The target is an RNA-binding protein from an Actinomycetes bacterium, possibly a single domain of it.

Target sequence: MDEWRTYSVSLVSLDSPGEVDEFYKYRGDHLPEEGEIIDVVRFLRGRRIRARVTRVDANYKPQIAATQID

Starting minibinder: SALERAKDELERIMKRAAFVVWLIKQTSAALAGEARRLSNREGDVPDEVGELVEANAGNPEVQLAIVRRAIRQVRRILRELRRALRRARRLAQ

Modelled complex:
């Protein structure tokens, strides 16, 4: 798969570190790798943040989990 | 605004759908596969909607129509999930 796609991200933010927000999106032409730093955008709201990928599983929804770094 | 309320409604019903999926999985292993398939269909809606809304930046009437259509799609999926939950409850007894 080398087409540009939007992936759902399960995000832990700095504002609420005990909570998971599943409405963040990553855009890319392939799934990222664990440990990679990615830019994610809040679904329909436009808030952009940087996050470190903590889990990638093509067979799980959301396929990406990440933690906000700044 | 109508657009912001529609966005809120879409997020709300998507969360409700996710909760029903979780309930099915807790209630019956036999229906977990069906719940997963319905959950995947629901998850495809946000990917499509986000791209279409972004493509129509600056045109809030079009964005609103896109979000309202997505709400209808998720509501249809939610009805299927609720039927599956009723079946799961029967199987658990």
């Amino acid at each position: 798969m080398d087409e540009w796609r939007t992936y759902s991200v399960s995000l832990v933010s700095l504002d609420s570190p005990g909570e998971v927000d599943e409405f963040y999106k990553y855009r890319g032409d392939h799934l990222p790798e664990e440990g990679e730093i990615i830019d994610v955008v809040r679904f329909l709201r436009g808030r952009r943040i940087r996050a470190r990928v903590t889990r990638v599983d093509a067979n799980y929804k959301p396929q990406i989990a990440a933690t906000q770094i700044d | 605004s109508a657009l912001e309320r529609a966005k809120d409604e879409l997020e709300r019903i998507m969360k409700r759908a996710a909760f029903v999926v979780w309930l099915i999985k807790q209630t019956s292993a036999a229906l977990a596969g069906e719940a997963r398939r319905l959950s995947n269909r629901e998850g495809d809606v946000p990917d499509e909607v986000g791209e279409l809304v972004e493509a129509n930046a600056g045109n809030p009437e079009v964005q609103l129509a896109i979000v309202r259509r997505a709400i209808r799609q998720v509501r249809r999926i939610l009805r299927e999930l609720r039927r599956a939950l009723r079946r799961a409850r029967r199987l658990a007894q």

However plausible they look, all the structures and binding effects here are computed predictions, not measurements.

## Candidate 1: E11K + M14Q + E54K

Predicted binding by the E11K + M14Q + E54K variant trails that of the parent sequence, the best design so far, which is initially the starting one. Two acids turn basic and a methionine turns polar, across helices 1 and 2. Neither design docks convincingly, so contacts cannot explain the difference.

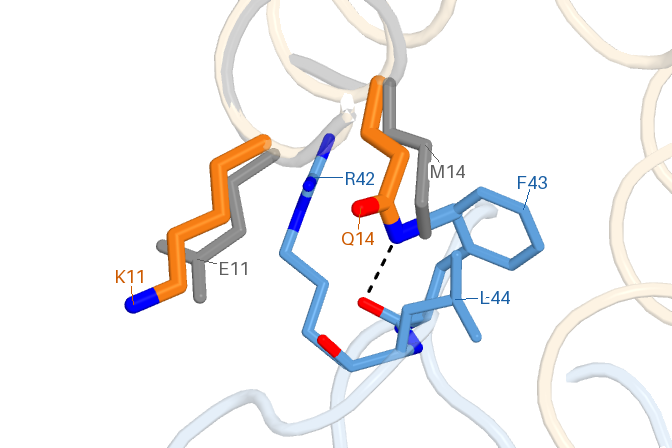
E11K + M14Q near target R42, F43 and L44, with the parent overlaid on the variant's pose; old side chains are gray, new ones orange and target residues blue. These views use one predicted model apiece and draw its polar contacts as dashes; the discussion ignores those that don't recur across predictions.

## Candidate 2: E54Y

If E54Y is introduced, binding is predicted to weaken. An aromatic ring replaces an acid on helix 2, but the binder still has no reliable placement to interpret.

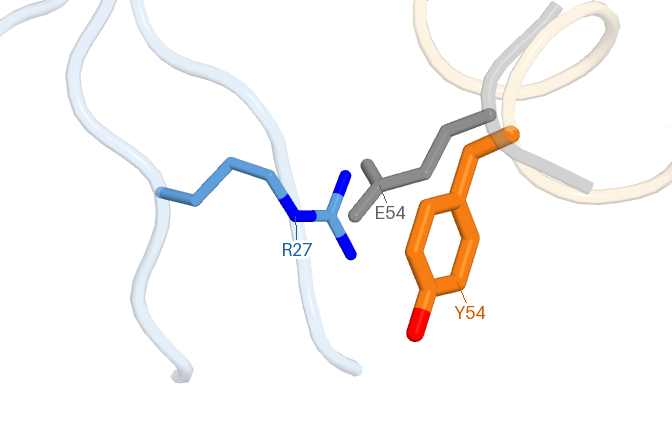
E54Y near target R27, with the parent overlaid on the variant's pose.

## Candidate 3: K7W

As for K7W, the binder ends up binding worse in the model. This large aromatic side chain on helix 1 also leaves the docking unresolved, and the starting design remains the parent sequence.

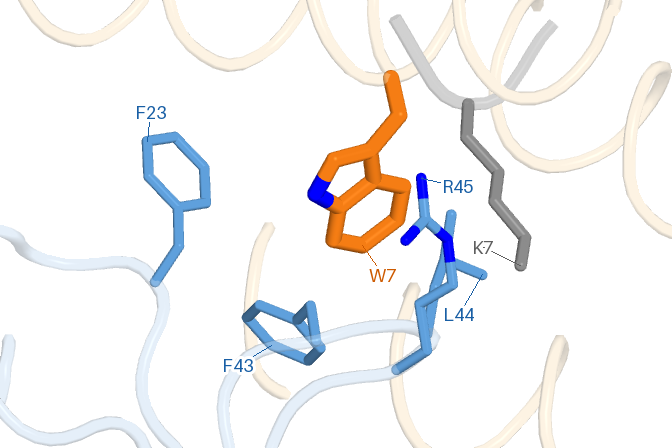
K7W near target F23, F43, L44 and R45.

## Candidate 4: F19R + P46S + E54S

The F19R + P46S + E54S variant is expected to bind far more tightly than the parent sequence, and a well-defined complex appears. Binder S46, on helix 2, rests against target F43, while the new R19 and S54 make no lasting contact. Removing proline may let the backbone settle, although no substitution can be credited individually. All three carry forward.

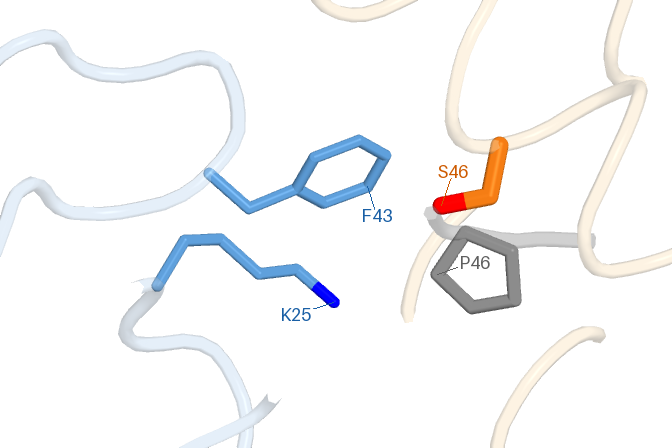
P46S beside target K25 and F43.

## Candidate 5: K7D + E11T + V53F

Computed binding by the K7D + E11T + V53F variant falls far behind that of the parent sequence, and the docking becomes uncertain. In the parent, binder K7 hydrogen-bonds to the target's L44 backbone and lies against L44 and R45. Binder E11 touches target F23 and forms salt bridges with R42 and R45, while binder V53 meets target L44. The shorter replacements may not reach their partners, or phenylalanine may crowd the site.

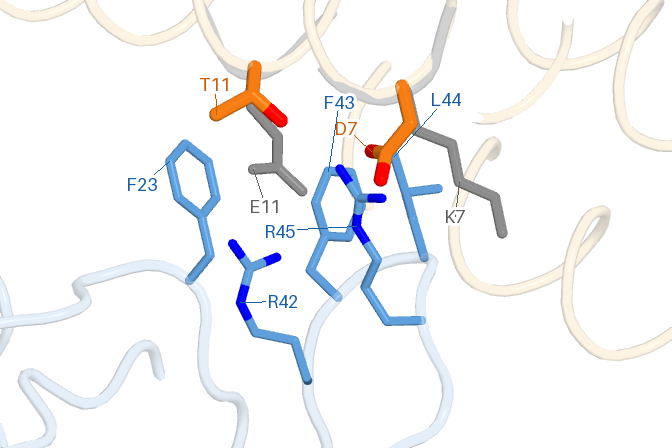
K7D + E11T overlaid on the parent's pose, near target F23, R42, L44 and R45.

## Candidate 6: D8Q + E11W

If D8Q + E11W is introduced, modelled binding improves. Both helix 1 positions give up their salt bridges. Q8 holds no steady contact, but W11 spreads across target R42, F43, L44 and R45 and hydrogen-bonds to the F43 backbone.

The binder also shifts. Its A18 and W22 reach target V20 and G18, and its R36 pairs with target D57, while its K7 leaves target R45 and its L10 leaves target F43. These gains plausibly outweigh the losses, and the pair is kept.

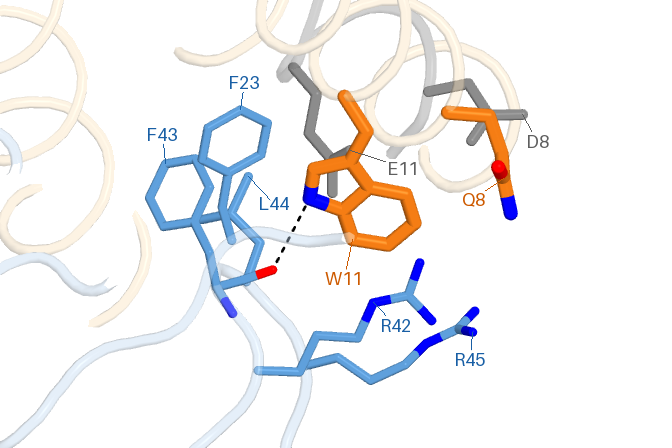
D8Q + E11W beside target F23, R42, F43, L44 and R45.

## Candidate 7: Q8D

As for Q8D, predicted binding ends up far worse, with no dependable docking. Q8 has no steady target partner, so lost contacts do not explain this. Aspartate worked here alongside E11, suggesting that position 8 depends on its neighbor along the helix.

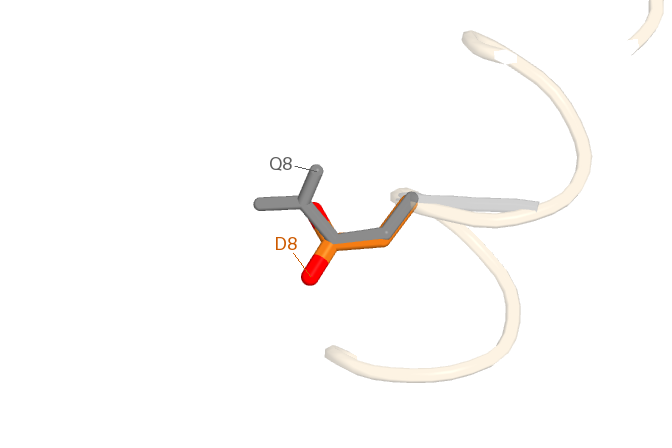
Q8D overlaid on the parent's pose, with no target residue close enough to draw.

## Candidate 8: M14F + N40F

The M14F + N40F variant should, by prediction, bind far less tightly than the parent sequence, and it has no settled position. Binder M14 had nestled against target F23 and F43. On helix 2, N40 had hydrogen-bonded to the target backbone at N59 and K61 while touching Y60. Phenylalanine lacks both methionine's flexibility and asparagine's polar amide, so either change could be responsible.

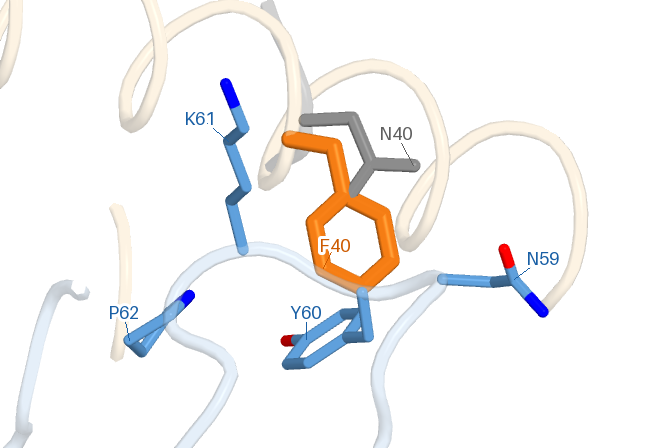
N40F overlaid on the parent's pose, near target N59, Y60, K61 and P62.

## Candidate 9: W11E

Predicted binding by the W11E variant trails far behind that of the parent sequence. Tryptophan's broad contact with target R42 through R45 is removed, and no credible complex remains. Together with candidate 7, this suggests that D8Q and E11W need each other in this background.

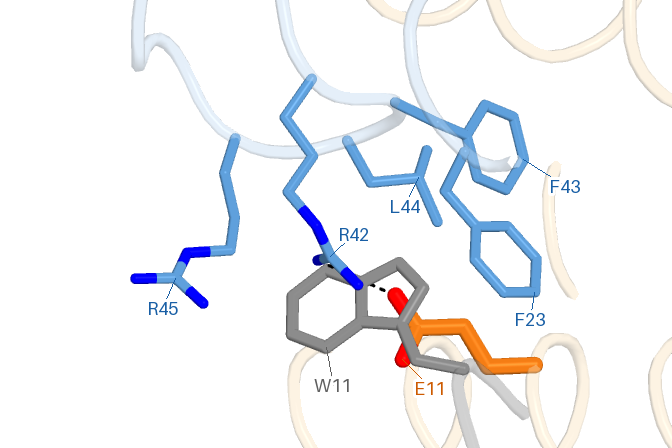
W11E near target F23, R42, F43, L44 and R45.

## Candidate 10: R19G + N40Y

If R19G + N40Y is introduced, binding is expected to weaken sharply, and the placement becomes unreliable. Binder R19 only grazed target G18, but glycine could loosen helix 1. Tyrosine, like phenylalanine, may be unable to reproduce binder N40's close hydrogen bonds to the target's N59 and K61 backbone.

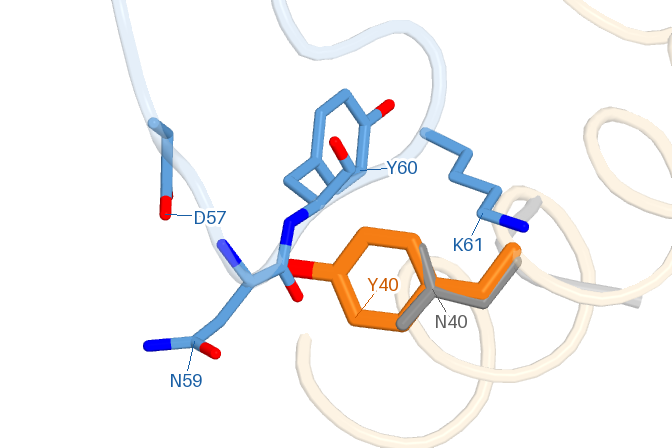
N40Y overlaid on the parent's pose, near target D57, N59, Y60 and K61.

## Candidate 11: E4Q + S46E + D47N

As for E4Q + S46E + D47N, the binder ends up binding far worse in the model, without a clear docking. In the parent, binder E4 pairs with target R45, and S46 hydrogen-bonds to target K25. Binder D47 forms salt bridges with target K25 and K61 and a hydrogen bond with S8. Neutralizing the acids probably costs attraction, though the new glutamate may also fit poorly.

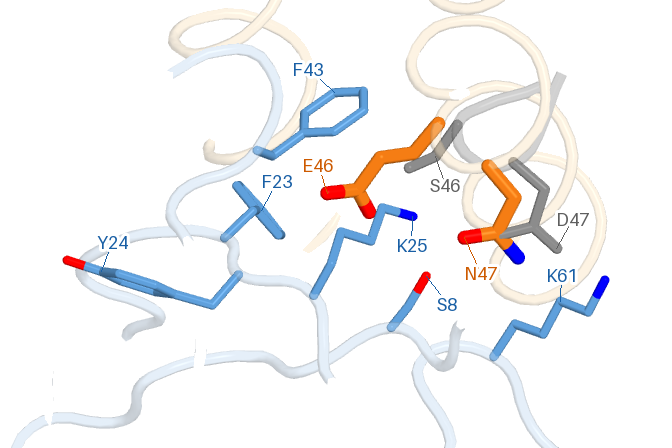
S46E + D47N overlaid on the parent's pose, near target S8, K25, F43 and K61.

## Candidate 12: S46L

The S46L variant is expected to bind more tightly than the parent sequence. Serine's hydrogen bond to target K25 gives way to leucine pressing against target F43. Covering that aromatic ring with a moderately sized hydrophobic group seems the better trade, and L46 carries forward.

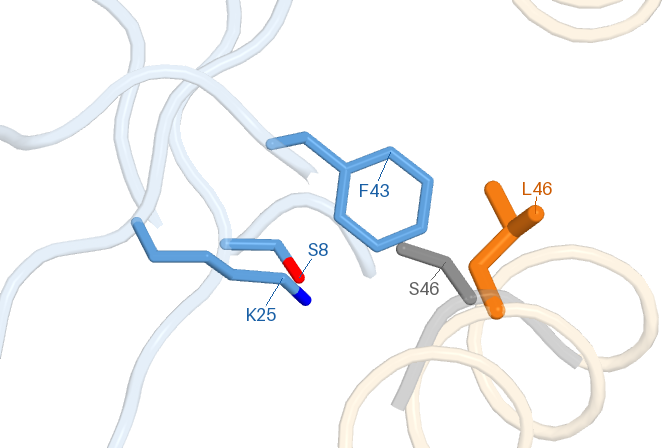
S46L beside target S8, K25 and F43.

## Candidate 13: W22H + L91R

Computed binding by the W22H + L91R variant resembles that of the parent sequence. On helix 1, the smaller histidine keeps contact with target G18 but loses P17. Position 91, on helix 3, has no stable target contact either way. A new salt bridge between binder R19 and target E19 may offset the loss. The parent stays.

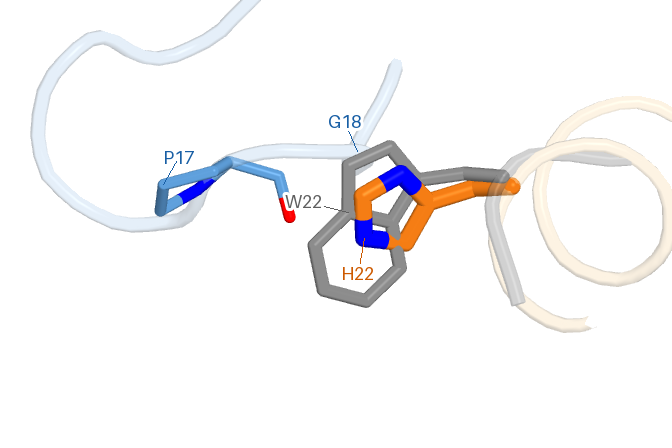
W22H beside target P17 and G18.

## Candidate 14: K25N + L46F

If K25N + L46F is introduced, predicted binding weakens greatly. Binder K25 only brushed target Y60, and asparagine loses that touch. F46 reaches target S8, F23 and K25 as well as F43, and binder R19 pairs with target E19. However, binder M14 loses target F43 and binder N40 loses its packing against target Y60. The larger ring may be displacing its neighbors.

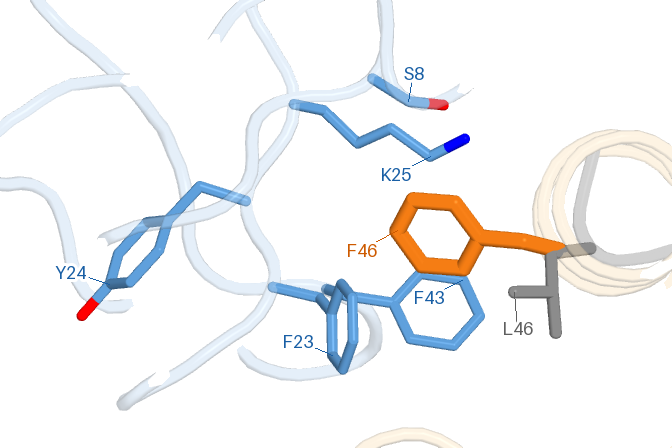
L46F among target S8, F23, K25 and F43.

## Candidate 15: W11E

As for W11E, the binder now ends up with better predicted binding. Glutamate gives up tryptophan's broad packing and backbone hydrogen bond, but touches target F23 and forms salt bridges with R42 and R45. Binder K15 also gains a hydrogen bond to the target's D21 backbone.

The only difference from candidate 9 is L46. Its contact with target F43 may steady the complex enough for charge pairing to pay off. E11 is kept.

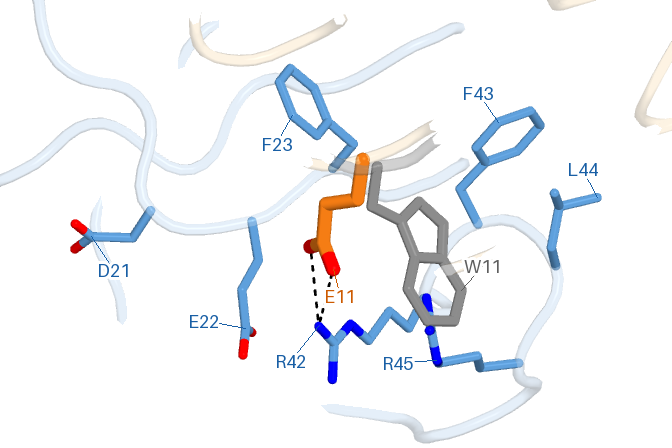
W11E beside target D21, F23, R42, F43 and R45.

## Candidate 16: R36Y + L46F

The R36Y + L46F variant is expected to bind far less tightly than the parent sequence. On helix 2, Y36 retains arginine's contacts with target N59 and Y60, but the salt bridge to D57 becomes a hydrogen bond. F46 again spreads onto target S8, F23 and K25.

Although binder L10 gains target F43, binder E11, K15 and N40 lose their contacts with target F23, the D21 backbone and Y60, respectively. Crowding by F46 would fit both candidates that carry it, but it is never tested alone.

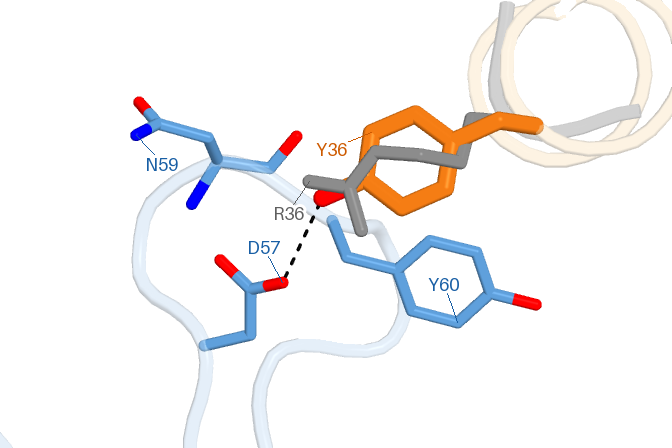
R36Y beside target D57, N59 and Y60.

## Candidate 17: K15H + N40S

Modelled binding by the K15H + N40S variant lags far behind that of the parent sequence, and the docking is no longer trustworthy. Binder K15 had lain against target F23 and reached the D21 backbone. Histidine may be too short for that, just as serine may fall short of the target's N59 and K61 backbone.

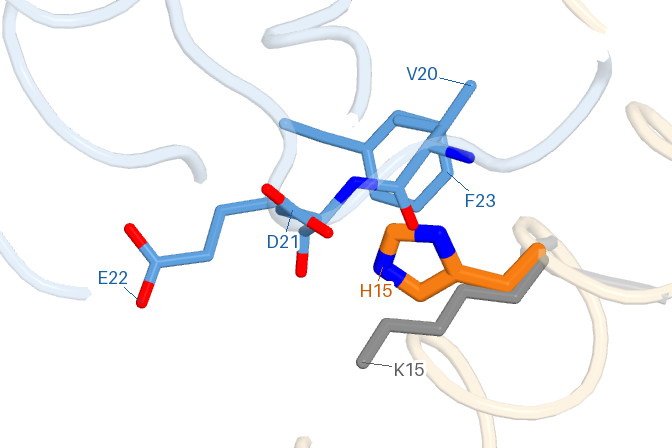
K15H overlaid on the parent's pose, near target V20, D21, E22 and F23.

## What this target wants

The best design is candidate 15, which carries D8Q + F19R + P46L + E54S. It docks confidently and is predicted to bind far better than the start.

Final sequence: SALERAKQELERIMKRAARVVWLIKQTSAALAGEARRLSNREGDVLDEVGELVSANAGNPEVQLAIVRRAIRQVRRILRELRRALRRARRLAQ

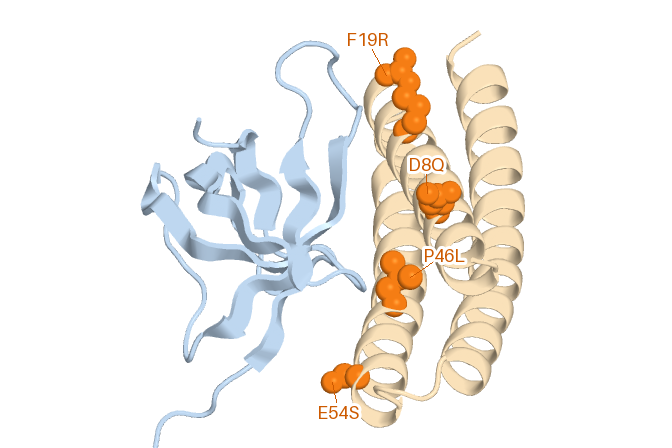
The final complex, with the target pale blue, the binder pale orange and side chains that differ from the start as orange spheres.

The predictions favor flexible, moderately sized hydrophobic side chains around the target's exposed nonpolar residues. Binder M14 covers target F23 and F43, L46 meets F43, and V49 and V53 meet L44. Further along helix 1, A18 and W22 rest on target V20, P17 and G18.

Complementary charges surround this patch. Binder E4 and E11 pair with target R45, E11 also with R42, D47 with K25 and K61, D44 with K61, and R36 with D57. The target's backbone calls for hydrogen bonders with suitable reach: binder K7 to L44, K15 to D21, R19 to P17, and R36, S39 and N40 to the N59–K61 loop.

The predictions argue against phenylalanine at binder position 46, replacing N40, or removing the charges that face the target, although most of this evidence comes from combined substitutions. Position 11 depends on context: alongside Q8, tryptophan is favored with S46, and glutamate with L46.